# Fitting a helical minibinder to a cupin sheet

How does a helix grip a β-sheet where greasy side chains lie among histidines, threonines and charged groups? Covering nonpolar surface can favor binding, but taking water away from polar groups has a cost, and the two shapes must fit. The target posing this problem is the C-terminal cupin domain of a bacterial type II phosphomannose isomerase.

Target sequence: MSSSHEDRPWGSFDVLVDASHTKVKRLTVNPGQRLSLQSHKLRDEHWVVVAGTAEVTLDDETLVLSYGQHVYVRRGAKHRIACKGDSQLEIIEVQTGDGFPEEDIVRYSDDYHRAG

Starting binder, 94 residues: NLIEKRYKKYEKRANKIGDAVDDLLDSGKLTKEELEYVKEVIVPMAGVIGEVMQKVKKTKSKKKARKLLDVLKILINLTEKMIKEVNEAIKARQ

In silico complex, binder last:
């Protein structure tokens, strides 16, 4: 059983649950920042906004989510979350599925060039 | 103990979620789309709630337990809303 905190260029996250078919994180995204545009085939994700405002790219759509609103990310969908406005964005990210290997992630763009 | 009191309250709600999901799946009243939604979205969320509850029981840190209980509340509220919406759709067709 482990819980971890990791810093990222866009903010940070805490891993709250890490089990074989379930991962739960709390993400904090700083104003003006966004995560990479990506997809993955082995997992679905739910994102629930618990502070601030999110702008979500989901395939060809853009959504704006506020406190208590959520989005479901089906396997294979291109997605990205960005902090909208001047306040930090906090979300609960729930990952479910067949596994969470790093090699399942396909990144289409990354503001910080982390994939090299 | 406030952590245990919150846990027991959420445990009761989580058990009702499990029962409601079983009732929906056994009802024969779901459209194809609703059945897929229950199986692909609601059932996994109920499973996640169970995983978070197990983590609360195993966590010795009060700070971490409170964080997990806050998350548990959010997930339970969301899942109850999802079930309510499916039930309301069924009722609207009767």
């Amino acid at each position: 059983m482990s819980s971890s905190h990791e810093d990222r260029p866009w903010g940070s996250f805490d891993v709250l649950v890490d089990a074989s078919h379930t991962k739960v994180k709390r993400l904090t995204v700083n104003p003006g920042q966004r995560l990479s545009l990506q997809s993955h085939k082995l997992r679905d994700e739910h994102w629930v906004v618990v502070a601030g405002t999110a702008e979500v790219t989901l395939d060809d759509e853009t959504l704006v989510l506020s406190y208590g609103q959520h989005v479901y990310v089906r396997r294979g969908a291109k997605h990205r979350i960005a902090c909208k406005g001047d306040s930090q964005l906090e979300i609960i990210e729930v990952q479910t599925g067949d596994g969470f290997p790093e090699e399942d992630i396909v990144r289409y763009s990354d503001d910080y060039h982390r994939a090299g | 103990n406030l952590i245990e009191k919150r846990y027991k309250k959420y445990e009761k709600r989580a058990n009702k979620i499990g029962d409601a999901v079983d009732d929906l799946l056994d009802s024969g009243k779901l459209t194809k789309e609703e059945l897929e939604y229950v199986k692909e979205v609601i059932v996994p969320m109920a499973g996640v709630i169970g995983e978070v509850m197990q983590k609360v029981k195993k966590t010795k840190s009060k700070k971490k337990a409170r964080k997990l209980l806050d998350v548990l509340k959010i997930l339970i509220n969301l899942t109850e809303k999802m079930i309510k919406e499916v039930n309301e759709a069924i009722k609207a067709r009767q």

At the start, the binder's helix 2 runs from the target's Y72 and R74 past H46 and T22 to V17. Helix 3 lies against target residues including L16, V50, H70 and I92. All structures and binding effects here are model predictions, and experiments might disagree. Each design applies its swaps to the running best, initially the starting binder.

## Design 1

Q: What follows from P44E and V52I in helix 2, with L75P in helix 3?

A: Predicted binding is far weaker, and the starting binder stays. The original residues lightly touch the target: P44 at T96, V52 at V17 and V24, and L75 at V94. The variant cannot be placed reliably. A new proline may disrupt helix 3, though its effect is not isolated.

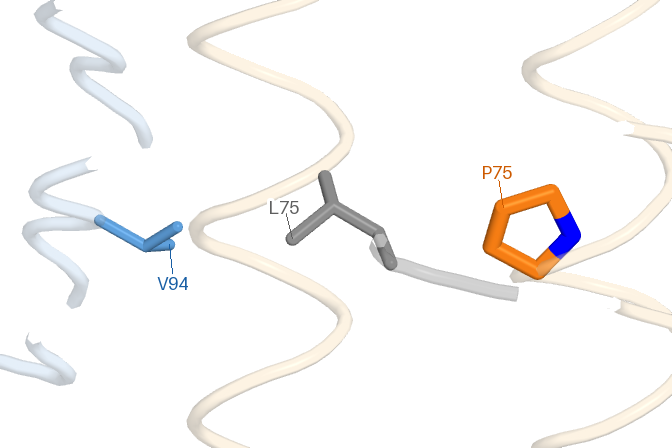
L75P is overlaid on the earlier pose near target V94, with the old side chain gray, the new one orange and target residues blue. Here and below, any dashes link polar atoms that lie close in one sampled model; only those that persist from model to model count as bonds in the text.

## Design 2

Q: What does V48A alone do in helix 2?

A: It is predicted to improve binding and becomes the running best. Valine rests against target T22 and V94, which alanine only grazes. Binder V41, P44 and E51 gain packing on target H46, T96 and A19 respectively, while binder M82 leaves H46. The smaller side chain plausibly lets the helix settle against the sheet.

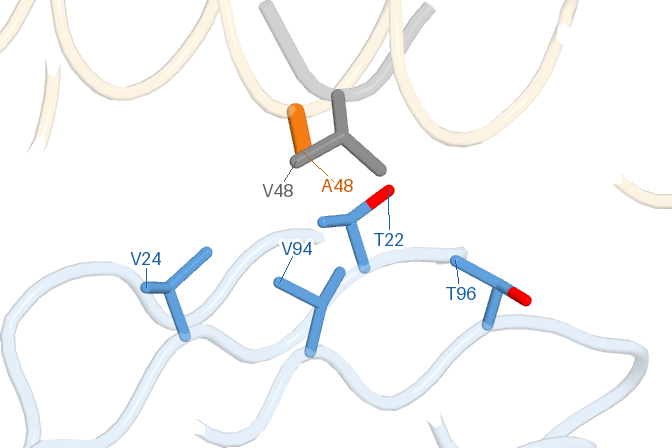
V48A is shown with target T22, V24, V94 and T96.

## Design 3

Q: How do E51D, I74M and L78W fare together?

A: This design is much less likely to bind, by the model, and is dropped. D51 keeps target A19 and adds a hydrogen bond to T22. In helix 3, M74 loses target V48 while W78 picks it up, and elsewhere binder V41 loses target H46. New contacts need not mean a better overall fit.

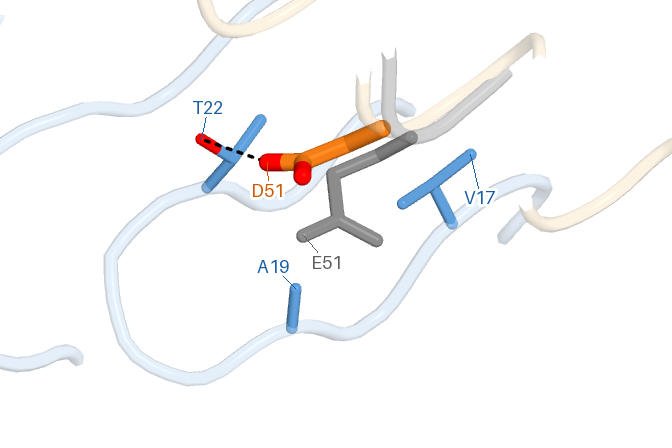
E51D appears beside target V17, A19 and T22.

## Design 4

Q: What about M45L, E51M and L75W?

A: They are predicted to impair binding severely and are discarded. Beforehand, binder M45 and L75 share target V94, and E51 meets target A19. Afterward, no dependable pose emerges. Tryptophan may crowd the shared patch, but the other swaps could also contribute.

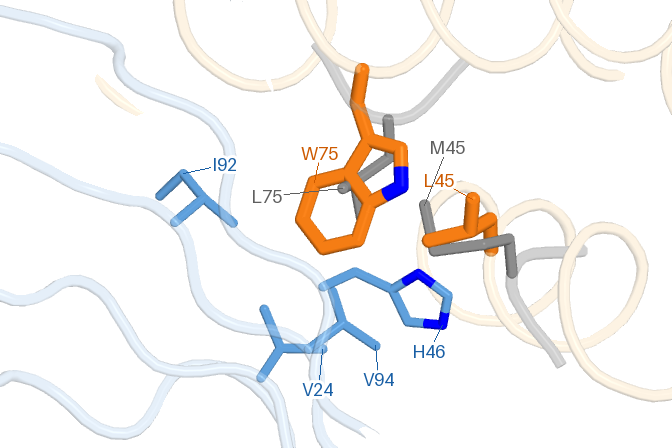
L75W and M45L are shown among target V24, H46, I92 and V94.

## Design 5

Q: Where do E34T and I74F lead?

A: Predicted binding is weaker, so the running best stands. Neither residue at 34 holds a steady target contact. F74 keeps target V50 but trades V48 for Y67 and I92, while helix 2 loses packing by V41 on target H46 and by E51 on target A19. The ring may nudge the binder out of position.

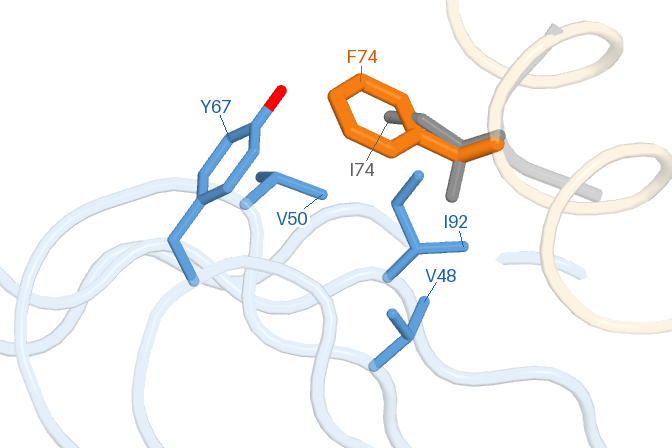
I74F is drawn with target V48, V50, Y67 and I92.

## Design 6

Q: What happens with K55P in helix 2 and K67Y in helix 3?

A: The model makes this design less likely to bind, and it is set aside. K55 hydrogen-bonds to the backbone of target M1 and L16, which proline cannot do. Y67 gains packing on target L16 and a hydrogen bond to R26, but binder I74 loses target V48. The gains apparently fail to cover the losses.

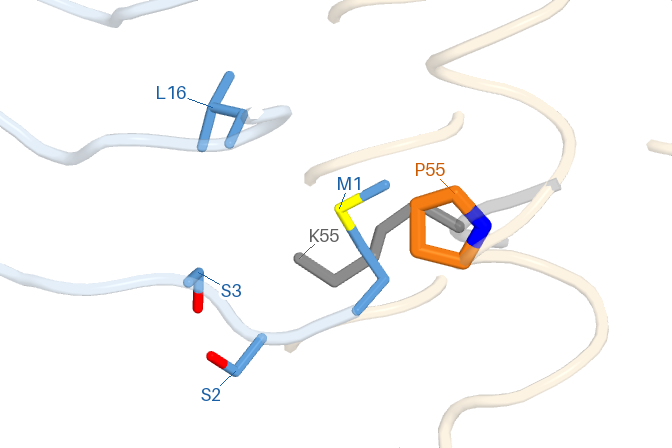
K55P appears with target M1, S2, S3 and L16.

## Design 7

Q: How does the binder respond to E51G and K64H?

A: Its predicted binding is far weaker, and neither swap is kept. E51 lies against target A19 and K64 brushes target S3, but the variant's placement is uncertain. Glycine's flexibility may destabilize helix 2.

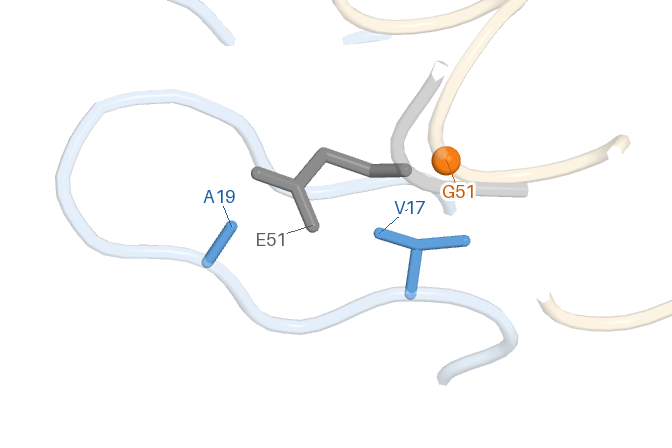
E51G is shown near target V17 and A19.

## Design 8

Q: What do two tyrosines, M45Y and V52Y, bring to helix 2?

A: They are predicted to impair binding greatly and are dropped. M45 sits against target H46 and V94, and V52 against target V17. With the rings present, the model finds no convincing arrangement, perhaps because one or both lack room.

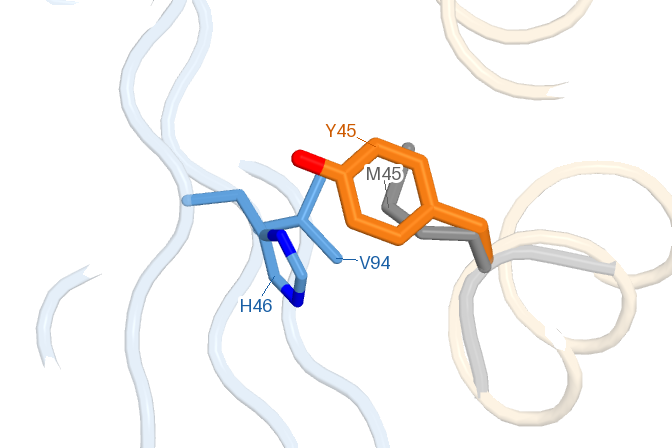
M45Y is overlaid on the earlier pose beside target H46 and V94.

## Design 9

Q: What comes of E40K, V41S and E51K, all in helix 2?

A: Binding is much less likely, by the model, so nothing carries forward. Position 40 still only skims the target. Serine loosens the packing of V41 on target H46 and Y72, position 51 shifts from target A19 to V17, and binder L75 loses target V94. Lost nonpolar contact and the two charge reversals are both possible causes.

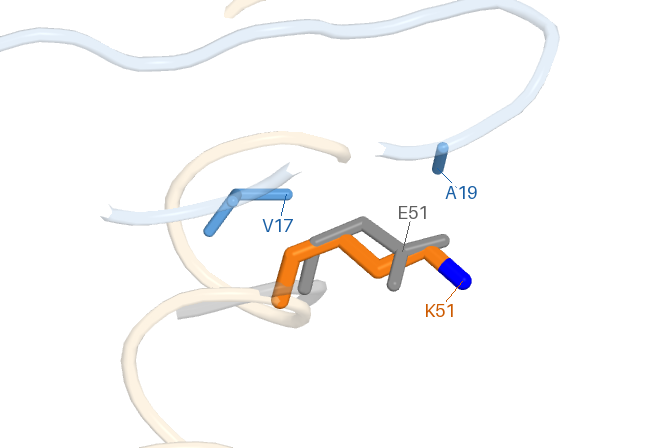
E51K is drawn beside target V17 and A19.

## Design 10

Q: What does the single swap K81L do in helix 3?

A: Predicted binding is far weaker, and lysine stays. K81 has no steady partner on the target, yet the leucine variant has no reliable pose. The contacts do not explain this result.

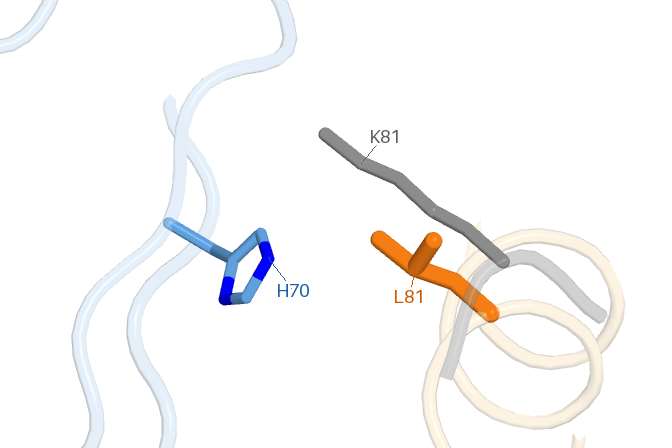
K81L appears near target H70.

## Design 11

Q: How about M45S with E51F?

A: The pair is predicted to impair binding sharply and is discarded. M45 covers target H46 and V94 and E51 meets target A19, whereas the new contacts cannot be assigned. Small, polar serine may be a poor substitute for methionine on that patch.

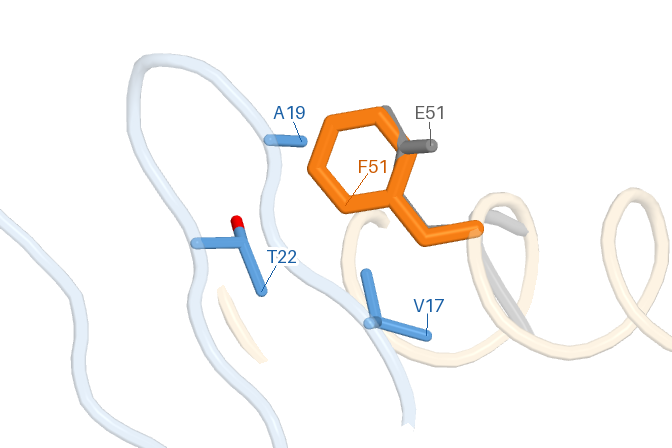
E51F is overlaid on the earlier pose with target V17, A19 and T22.

## Design 12

Q: What is the effect of A48R, V52H and L68M?

A: The design is far less likely to bind, by the model, and is dropped. A48 grazes target T22 and V94, V52 rests on target V17, and L68 brushes target L16. No trustworthy pose survives the swaps. Since alanine outperforms valine at binder position 48, arginine is plausibly too large there.

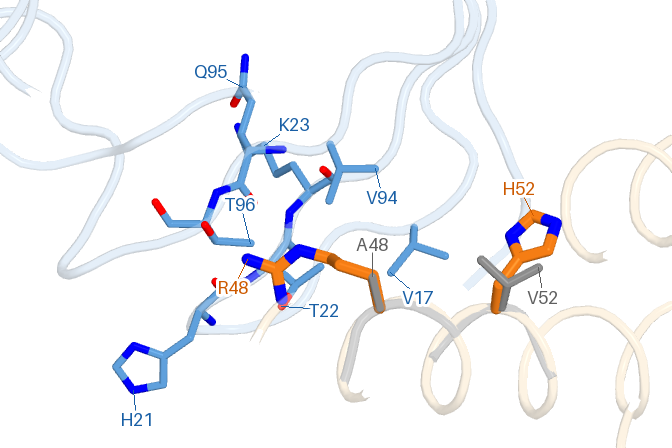
A48R and V52H are overlaid on the earlier pose among target V17, H21, T22, K23, V94, Q95 and T96.

## Design 13

Q: What follows from E51V, K64M and A89K?

A: Predicted binding is stronger, making this the running best. Position 51 moves from target A19 to T22, M64 firms up a faint contact with target S3, and position 89 remains uninvolved. Binder M82 gains target H70, although M45 loses target V94 and V71 loses target L16. Valine may suit threonine's methyl group, but no single swap can take the credit.

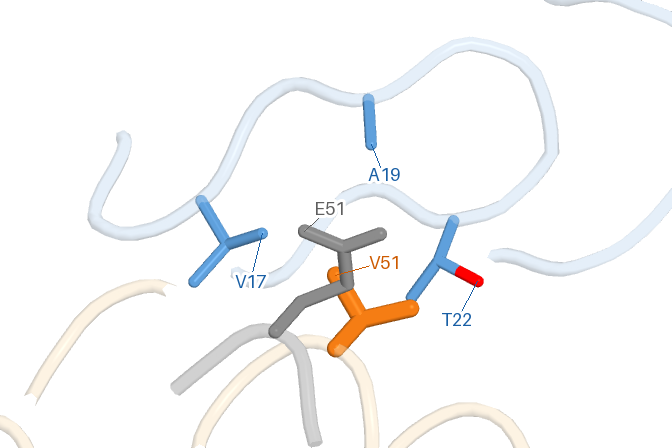
E51V is shown with target V17, A19 and T22.

## Design 14

Q: What does P44K alone do in helix 2?

A: It is predicted to impair binding greatly, so proline stays. Packing on target T96 gives way to a salt bridge with target D44, but the lysine also approaches the target's positive R75, and binder E40 ends up near the negative D44. Repulsion and lost packing probably outweigh the bridge.

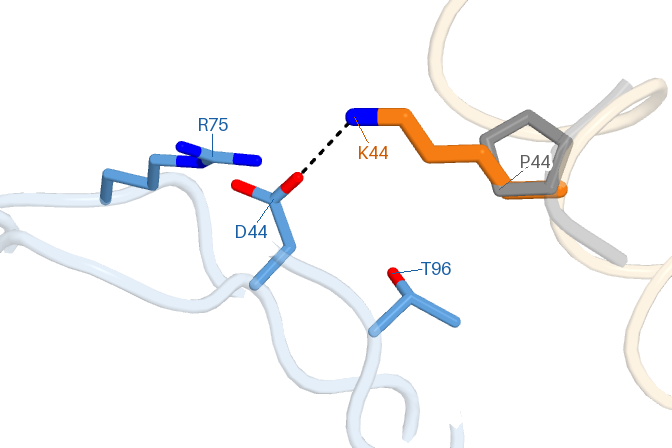
P44K appears among target D44, R75 and T96.

## Design 15

Q: How do L68E and L78V fare in helix 3?

A: Predicted binding is much weaker, and both leucines remain. They lie against target L16 and H70 respectively, and without them the binder cannot be docked with confidence. A charge beside target L16 and a shorter reach toward H70 could each be costly.

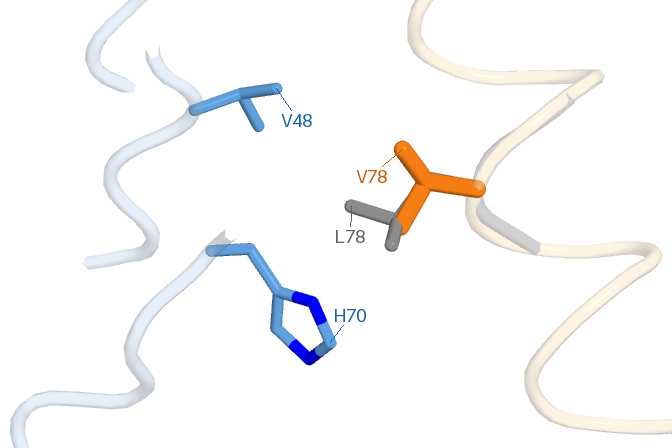
L78V is overlaid on the earlier pose near target V48 and H70.

## Design 16

Q: What happens with V41A and I74V?

A: This design is more likely to bind, by the model, and becomes the running best. A41 retains target Y72, while V74 keeps target V48 and V50 and adds I92. Binder Y37 now reaches target Y72 and M45 regains target V94, though M82 loses target H70. Together, the smaller side chains may allow a closer fit.

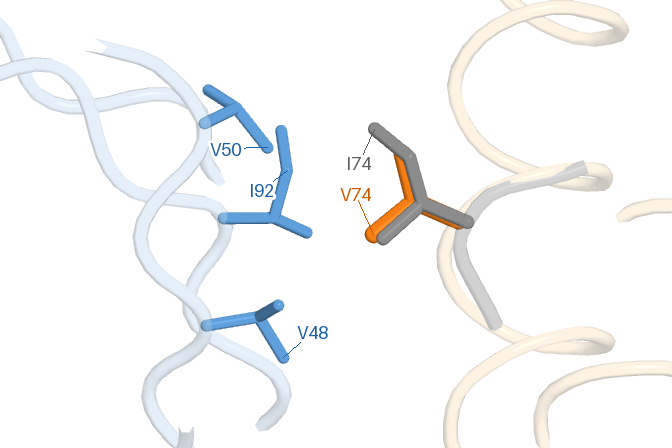
I74V is drawn with target V48, V50 and I92.

## Design 17

Q: What about I76V together with K81L?

A: The pair is predicted to impair binding and is not kept. Position 76 makes no steady target contact either way. K81 skims target G68, Q69 and H70, whereas leucine settles against H70. That added packing leaves the decline unexplained, though K81L also loses in design 10.

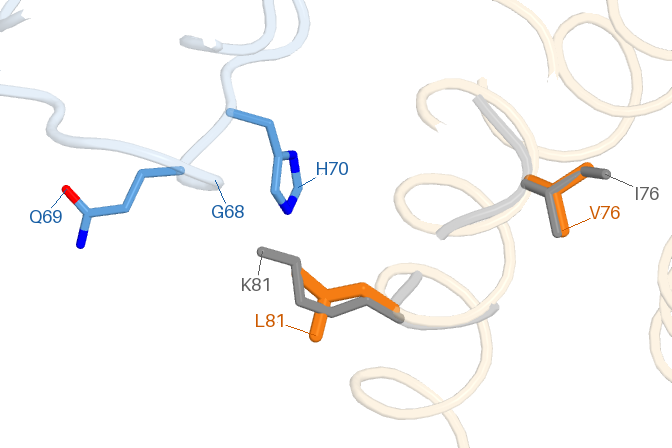
K81L and I76V are shown with target G68, Q69 and H70.

## Design 18

Q: Where do M45G and M64T lead?

A: Predicted binding is far weaker, and the running best is unchanged. M45 covers target H46 and V94 and M64 meets target S3, but the variant has no dependable placement. Glycine removes the side chain and may also loosen the helix.

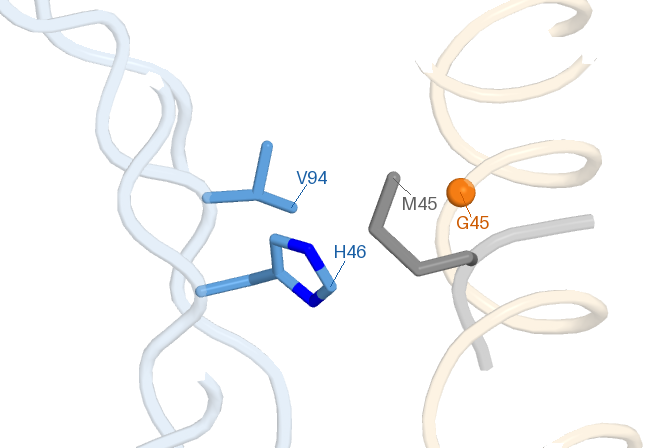
M45G appears beside target H46 and V94.

## What the target asks of a binder

The overall best is design 16, which carries V41A, V48A, E51V, K64M, I74V and A89K. Its predicted binding is far stronger than the starting binder's, and its interface is modelled with confidence.

Final sequence: NLIEKRYKKYEKRANKIGDAVDDLLDSGKLTKEELEYVKEAIVPMAGAIGVVMQKVKKTKSKKMARKLLDVLKVLINLTEKMIKEVNEKIKARQ

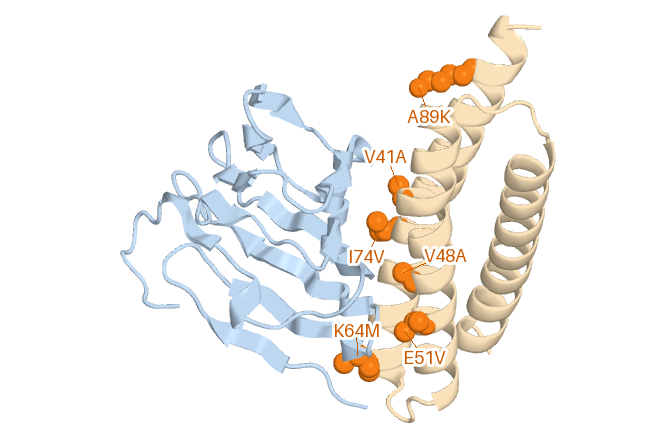
The final complex shows the target in pale blue and the binder in pale orange, with side chains that differ from the start as orange spheres.

The predictions favor compact nonpolar side chains against this sheet. The clearest case is binder A48, facing target T22 and V94. A41 on target Y72, V51 on target T22, and V74 on target V48, V50 and I92 fit the pattern, though each arrives with other swaps.

Around them, the favored design keeps M45 on target H46 and V94, P44 on target T96, and V71, L75 and L78 on target I92, V94 and H70 respectively. Polar groups flank this patch: binder E40 forms a salt bridge with target R74, and K55 hydrogen-bonds to the backbone of target L16.

The predictions disfavor lysine at binder position 44 and, for unclear reasons, leucine at 81. With less certainty, since these swaps come in groups, they also argue against replacing M45, adding bulky rings to the contact face, or introducing glycine or proline into the contacting helices.